Binder design against the ribonuclease P protein component

The binder covers a surface of the Eubacteriales ribonuclease P protein component where a helix bearing aromatic and basic side chains lies beside largely nonpolar strands, with further basic residues around the rim.

Target sequence: MSEFITLKDNRDFSRLYRRGKSFVSPVLVTYVIKNKSDNLRFGITTGKKVGKAVKRTRARRVIRAAYYQLYNDLKPGYDFVFVARSKTPFVKSQKVYDAMKNHLESAGVLKK

Starting minibinder, 74 residues: MKLTKKDVRAILKKAVKAGASEQQLQELAFALMMQRYLERNGIKSADDLSSEQMQAYFDIFPEFVHGLEEDEDQ

Modelled complex:
């Protein structure tokens, strides 16, 4: 249904980790960089401390849900990588949303 | 013989004292942690990483940079 653009190239992830601005909370790390298009693109990574497949799947799901809720408030032309942390699969999805919103506000990429 | 996380941190500290910019430190950290990943996995070059191995590295790097790792020195 939704047509959200994901990062597909390892070079895009590398660029974000090497050159992107990072924002950290107990439940989420957000990397942000300006891209050369009008598109919004995102990727999600999970660390080994997040756990096994079930926990990693939940972490990805709550992160995606937060991003989808904020999508229409974003300025165009940014790439993101959202990094799950060990607590991410264990918190209510609202906590991930709040952390993400805070990070995006700090990055100056929200329209509001 | 193999590069440890303590070695990486020592190199980064030295770079800070030498006046490296935030961008230079971020790139150096990425390169050193990639070197460590290659050594620990017996891989000769980043060009030889599979997509799965590259994804695994992308999961490791932020944990190191943001101080999330336990005392797991090799």
């Amino acid at each position: 249904m939704s047509e959200f653009i994901t990062l597909k190239d390892n070079r895009d992830f590398s660029r974000l980790y090497r050159r992107g601005k990072s924002f950290v909370s107990p439940v989420l790390v957000t990397y942000v960089i300006k891209n050369k298009s009008d598109n919004l693109r995102f990727g999600i990574t999970t660390g080994k401390k997040v756990g096994k497949a079930v926990k990693r799947t939940r972490a990805r799901r709550v992160i995606r849900a937060a991003y989808y809720q904020l999508y229409n408030d974003l300025k165009p032309g940014y790439d993101f990588v959202f990094v799950a942390r060990s607590k991410t699969p264990f918190v209510k999805s609202q906590k991930v949303y709040d952390a993400m919103k805070n990070h995006l506000e700090s990055a100056g990429v929200l329209k509001k | 013989m193999k590069l440890t996380k303590k070695d990486v941190r020592a190199i980064l500290k030295k770079a800070v004292k030498a006046g490296a910019s935030e961008q230079q430190l971020q790139e150096l950290a990425f390169a050193l942690m990639m070197q460590r990943y290659l050594e620990r996995n017996g891989i000769k070059s980043a060009d030889d990483l599979s997509s799965e191995q590259m994804q695994a590295y992308f999961d490791i790097f932020p944990e190191f940079v943001h101080g999330l790792e336990e005392d797991e020195d090799q």

The target helix presents Asn10, Phe13, Ser14, Tyr17, Arg18 and Arg19, and the strands present Val24, Val29, Tyr31, Thr45 and Val83. The binder meets them with its second and third helices. All structures and outcomes described here are computed predictions, not measurements. Each round edits the current lead, the best design so far.

Round 1. Binder Gln26, in helix 2, is changed to Asp. The glutamine hydrogen-bonds to the backbone of target Tyr17, Arg18 and Gly20. Relative to the starting design, the variant is predicted to bind far worse and is dropped. No reliable bound arrangement emerges; aspartate is shorter and lacks an amide donor, so it presumably cannot sustain those bonds.

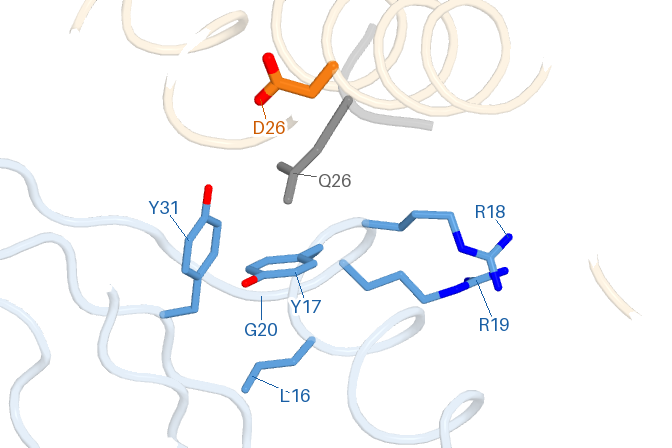
Gln26 to Asp near target Tyr17, Arg18 and Gly20, with the old side chain gray, the new one orange and target residues blue. In every panel, a dashed line is a polar contact in that particular model; the description keeps to bonds found in a majority of the models.

Round 2. Binder Pro62, which rests in helix 3 against target Tyr17 and Val83, is changed to Met. The binder is expected to grip about as tightly as the current lead, which stands. Methionine also reaches target Phe13, Tyr31 and Thr45, but the binder shifts and its Gln23 and Gln26 each lose a hydrogen bond. Gains and losses may cancel.

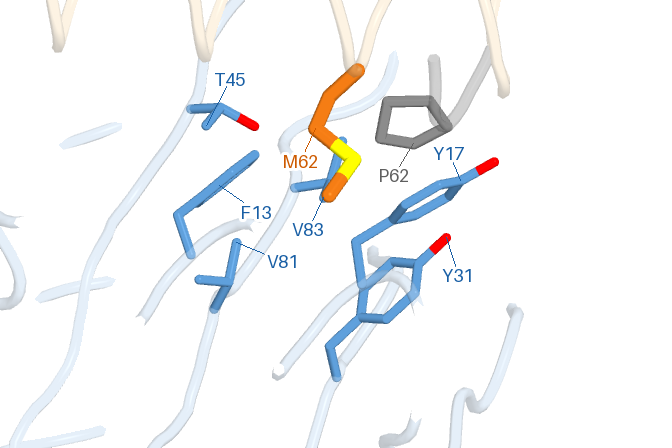
Pro62 to Met among target Phe13, Tyr17, Tyr31, Thr45 and Val83.

Round 3. The edits are Glu27 to Lys, Pro62 to Arg and Glu70 to Asn. The glutamates form salt bridges with target Arg18 and Lys49 respectively, while the proline touches Tyr17 and Val83. The combination sharply lowers predicted affinity and is discarded. The binder cannot be placed with confidence, plausibly because it trades two salt bridges for positive charges facing a basic target.

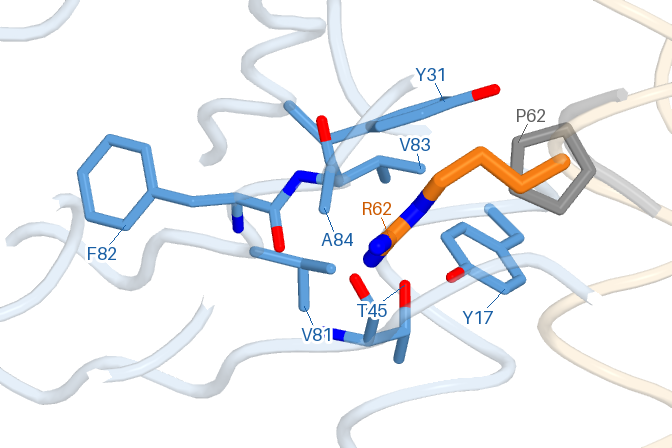
Pro62 to Arg, overlaid on the earlier pose, near target Tyr17, Tyr31 and Val83.

Round 4. This round combines Met54 to Arg, His66 to Tyr and Glu69 to Asp. The methionine contacts target Asn10, the histidine touches Val24 and Val29 and hydrogen-bonds to Tyr31, and the glutamate grazes Lys49. The variant's modelled hold is looser, so the current lead remains. Binder Arg54 still meets Asn10, and Tyr66 hydrogen-bonds to target Ser22 instead. The loss of binder Glu70's salt bridge may contribute, but no single edit can be blamed.

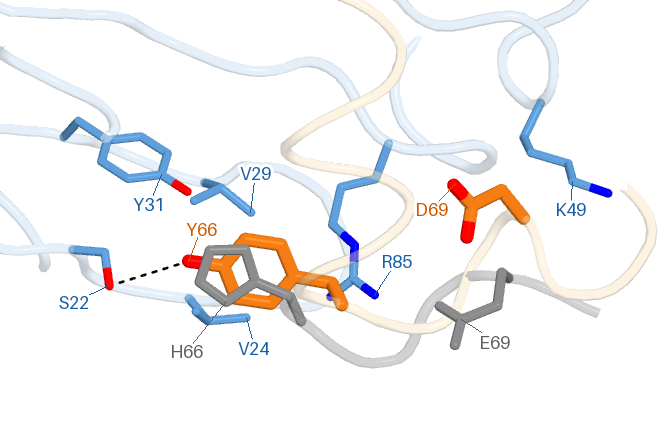
His66 to Tyr and Glu69 to Asp, with target Ser22, Val29, Tyr31 and Lys49.

Round 5. Binder Phe30, in helix 2, is changed to Val. Its ring lies across target Ser14, Tyr17 and Arg18. Interaction with the target is predicted to be strongly disfavoured, and the edit is rejected. No dependable complex results, perhaps because a short, branched side chain cannot span this stretch of the target helix.

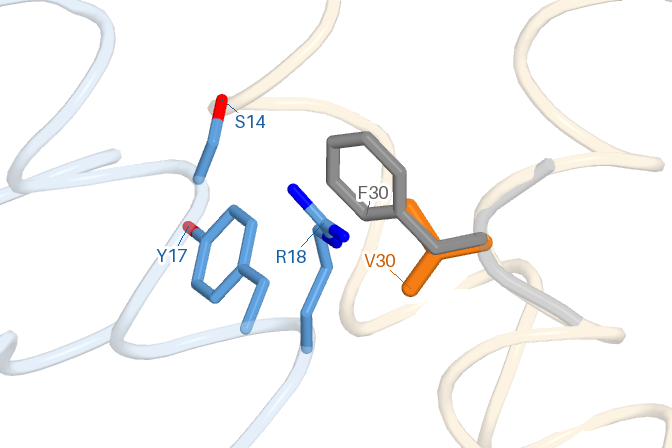
Phe30 to Val, overlaid on the earlier pose, beside target Ser14, Tyr17 and Arg18.

Round 6. The edits are Phe30 to Gln, Glu63 to Tyr and His66 to Arg. The phenylalanine covers the target helix, the glutamate hydrogen-bonds to the backbone of target Lys48 and Lys49, and the histidine sits on the strands. The set is computed to be highly unfavourable for binding and is dropped. The binder's position becomes uncertain, possibly because three contact points are disturbed at once.

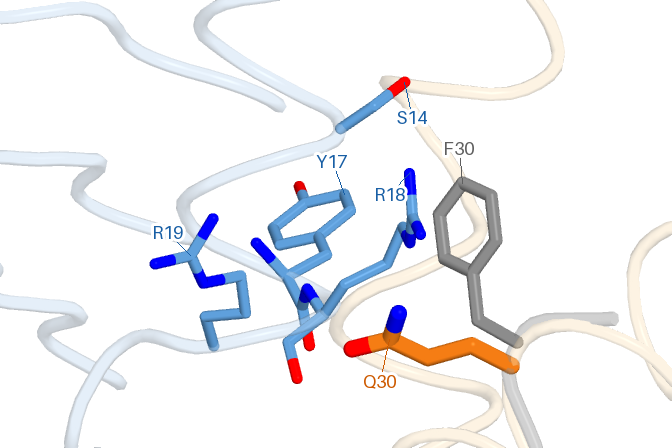
Phe30 to Gln, overlaid on the earlier pose, beside target Ser14, Tyr17 and Arg18.

Round 7. Phe30 to Asp accompanies Ser51 to Lys and Gln55 to Glu. Unlike the well-packed ring, the serine and glutamine only brush the target, at Asn10 and Thr45. Relative to the current lead, this variant is expected to bind far worse and is discarded. It yields no trustworthy arrangement, and round 5 suggests that losing the ring could suffice.

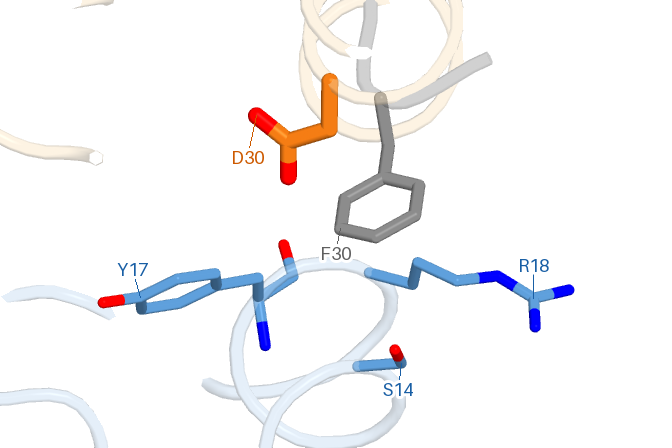
Phe30 to Asp, overlaid on the earlier pose, beside target Ser14, Tyr17 and Arg18.

Round 8. Binder Phe58, in helix 3, is changed to Leu. The ring contacts target Asn10, Phe13, Ser14 and Tyr17. With this edit the binder is expected to grip more tightly, and it becomes the current lead. Leucine touches all of these but Phe13, and the backbone of binder Ser51 gains a hydrogen bond to Asn10. A smaller side chain may let the helix settle differently, though other contacts are lost and the gain is not clearly explained.

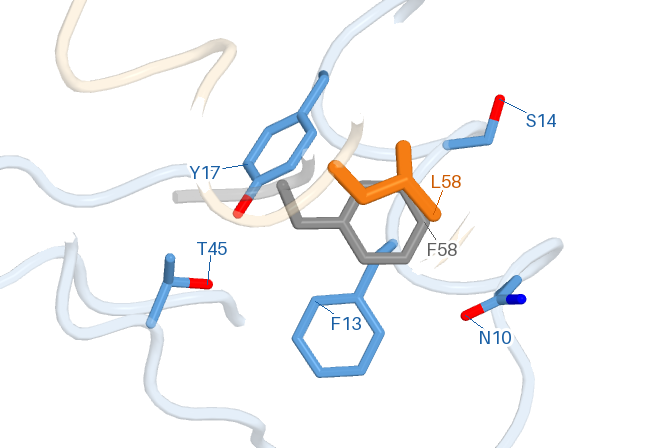
Phe58 to Leu among target Asn10, Phe13, Ser14 and Tyr17.

Round 9. The edits are Ala46 to Glu, Pro62 to Leu and Leu68 to Glu. The proline touches target Tyr17 and Val83; the other two, both in loops, make no lasting contact in the current lead. Together the edits raise predicted affinity, and all are carried forward. Binder Glu46 forms a salt bridge with target Arg18, replacing that of Glu27. Binder Leu62 adds target Tyr31 and Thr45, while Glu68 pairs with target Arg85 and hydrogen-bonds to Ser86. Fuller nonpolar packing and complementary charge may both help.

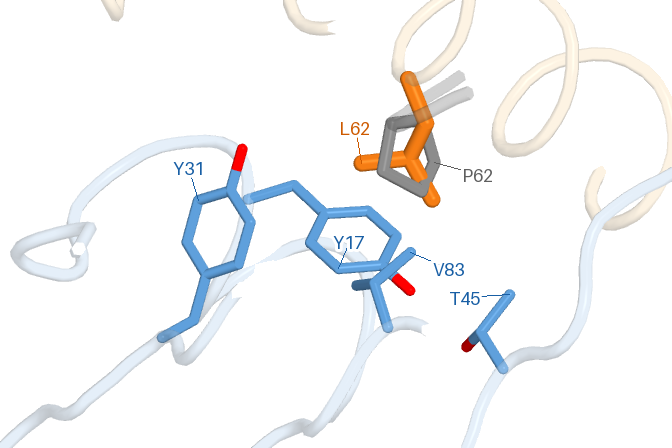
Pro62 to Leu among target Tyr17, Tyr31, Thr45 and Val83.

Round 10. Binder Asp59, which now only skims target Thr45 and Gly47 from helix 3, is changed to Tyr. Judged against the current lead, the predicted hold is looser, and aspartate stays. Tyrosine leans on Gly47 and new hydrogen bonds appear elsewhere, but binder Glu63 loses its salt bridge to target Lys49. Extra bulk or lost negative charge may be responsible.

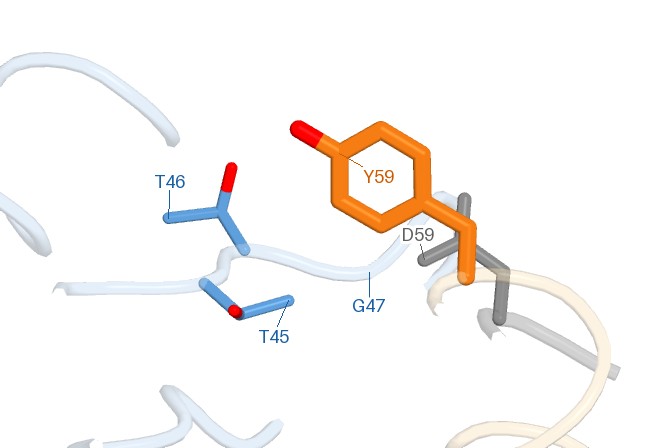
Asp59 to Tyr beside target Thr45, Thr46 and Gly47.

Round 11. This round combines Gln26 to Glu, Glu46 to Phe and Asp59 to Glu. The glutamine bonds to the target backbone, the glutamate pairs with target Arg18, and the aspartate makes only marginal contact. The modelled interaction is strongly disfavoured, and none of the edits is kept. The binder shifts, with Glu26 bonding to target Tyr31 and Phe46 lying on target Asn10, Arg11 and Ser14. Losing the backbone bonds and the salt bridge is a likely cause.

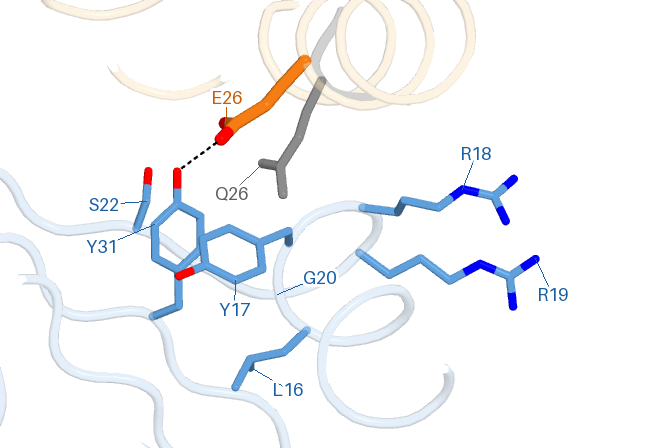
Gln26 to Glu near target Tyr17, Arg18, Gly20 and Tyr31.

Round 12. Gln26 to Glu is now made alone, replacing the amide that bonds to target Tyr17, Arg18 and Gly20. The edit is predicted to be highly unfavourable for binding and is rejected. Glutamate bonds to target Ser22 instead. Since its length matches glutamine's, the likely requirement is a hydrogen-bond donor for the backbone carbonyls at the end of the target helix, which also fits round 1.

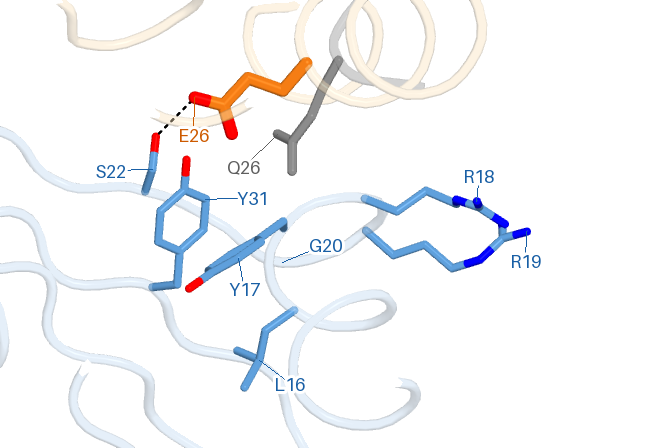
Gln26 to Glu near target Tyr17, Arg18, Gly20 and Ser22.

Round 13. Helix 3 receives Leu58 to Gln, Leu62 to Ile and Glu63 to Asn. Both leucines contact target Tyr17, and the glutamate pairs with Lys49. The variant is predicted to bind worse than the current lead, which stands. Binder Gln58 touches target Phe13, Tyr17 and Thr45, Ile62 no longer reaches Thr45, and Asn63 meets Lys49 without a salt bridge. The lost charge pair and a polar group among aromatic rings are both plausible costs.

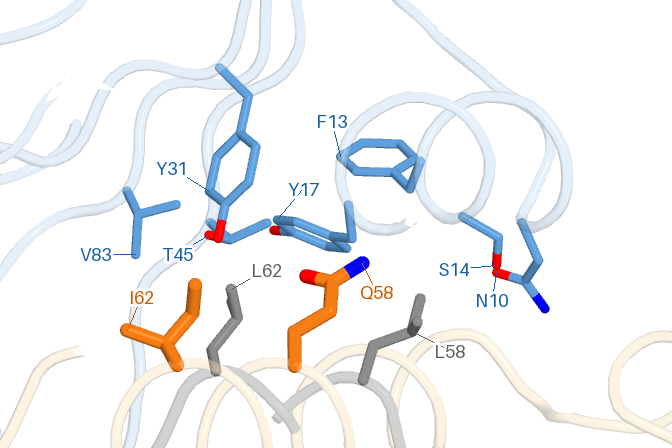
Leu62 to Ile and Leu58 to Gln, with target Phe13, Tyr17, Tyr31 and Thr45.

Round 14. Phe30 to Trp is paired with Glu68 to Ile. The phenylalanine covers target Ser14, Tyr17 and Arg18, and the glutamate engages Arg85 and Ser86. The binder is expected to grip far more loosely, so both edits are dropped. Tryptophan touches the same three residues, but isoleucine finds no stable partner and binder Glu46 loses its salt bridge. Either the larger ring or the lost loop contacts could be responsible.

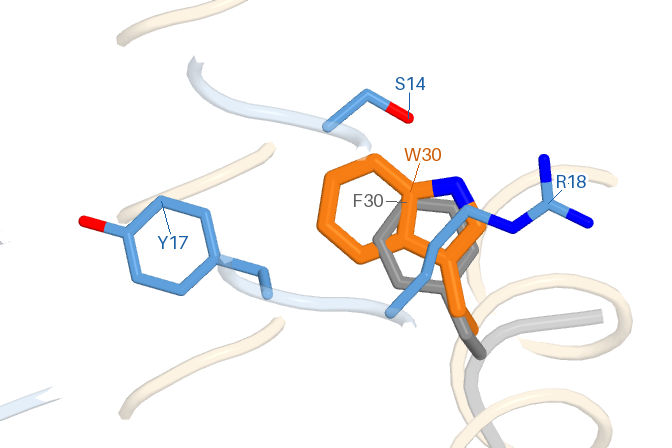
Phe30 to Trp beside target Ser14, Tyr17 and Arg18.

Round 15. The edits are His66 to Arg and Glu68 to His. The histidine rests on target Val29 and hydrogen-bonds to Tyr31, while the glutamate pairs with Arg85. The pair greatly lowers computed affinity and is discarded. No bound position can be assigned with confidence; adding positive charge and removing negative charge near target Arg85 may cause repulsion.

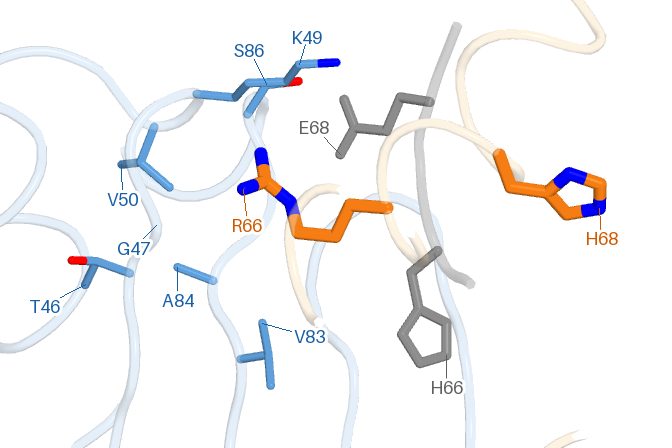
His66 to Arg and Glu68 to His, with target Lys49, Val83 and Ser86.

Round 16. His66 to Tyr is made alone, where the histidine contacts target Val29 and Tyr31. The modelled hold is neither firmer nor looser, and the current lead keeps histidine. Tyrosine preserves the hydrogen bond to Tyr31 and adds target Val24, suggesting that either polar ring serves. The loss in round 4 may therefore owe more to its other edits, although the lead differs.

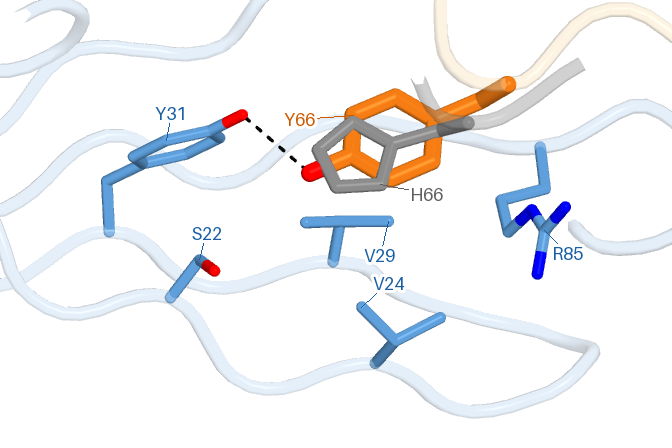
His66 to Tyr among target Val24, Val29, Tyr31 and Arg85.

Round 17. Binder Phe30, lying on target Ser14, Tyr17 and Arg18, is changed to Met. Interaction is predicted to be strongly disfavoured, and phenylalanine stays. Methionine touches the same residues, so the contacts do not explain the result. A flat, rigid ring may fit this surface in a way a flexible chain cannot.

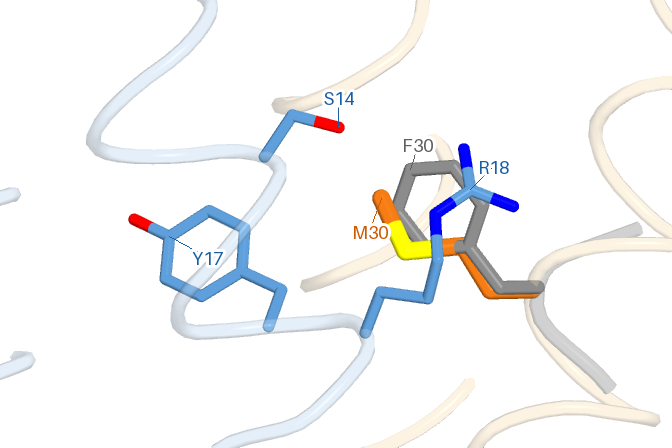
Phe30 to Met beside target Ser14, Tyr17 and Arg18.

Round 18. Leu58 to Phe is combined with Ile60 to Ala in helix 3. The leucine contacts target Ser14 and Tyr17, whereas the isoleucine has no consistent target partner. The pair is predicted to be favourable for binding and is kept. Phenylalanine adds target Asn10 and Phe13, while alanine stays off the interface. Because round 8 favours the opposite exchange at position 58, the gain may depend on the edits adopted since or on an indirect effect of Ala60.

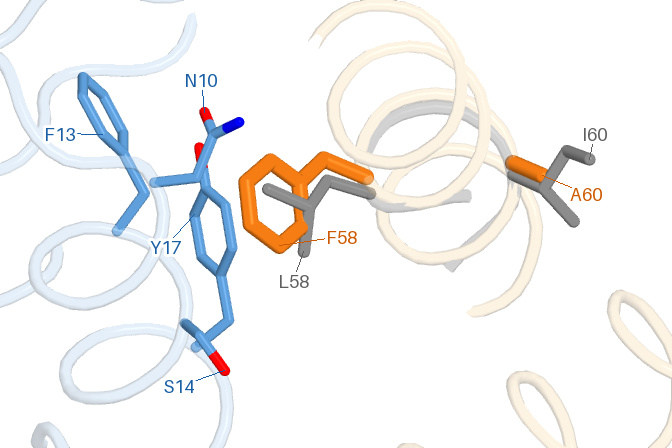
Leu58 to Phe and Ile60 to Ala, with target Asn10, Phe13, Ser14 and Tyr17.

The design from round 18 is the best overall and is predicted to bind far better than the start. It carries Ala46 to Glu, Ile60 to Ala, Pro62 to Leu and Leu68 to Glu.

Final sequence: MKLTKKDVRAILKKAVKAGASEQQLQELAFALMMQRYLERNGIKSEDDLSSEQMQAYFDAFLEFVHGEEEDEDQ

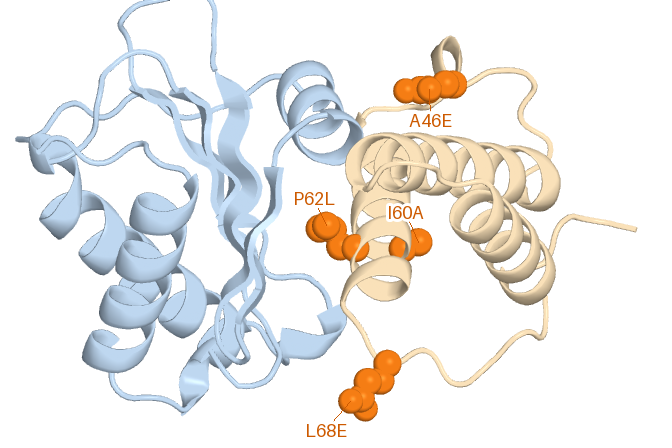
The final complex, with the target pale blue, the binder pale orange and side chains that differ from the start as orange spheres.

The predictions favour a binder anchored on the target helix by Gln26, whose amide bonds to the backbone, and Phe30, whose ring covers target Ser14, Tyr17 and Arg18. Along binder helix 3 they favour Phe or Leu at position 58, depending on context, Leu at 62 between target Tyr17 and the strands, and a hydrogen-bonding ring, His or Tyr, at 66. Acidic side chains appear to suit the basic rim, with binder Glu46 facing target Arg18 and Glu63 facing target Lys49. Binder Glu68 can reach target Arg85, although this is not among the final design's contacts, and the gains at 46, 62 and 68 are seen only together. The predictions argue against acids at 26, any tested replacement of Phe30 and Tyr at 59, and, less certainly because the edits are combined, against new positive charge facing this surface.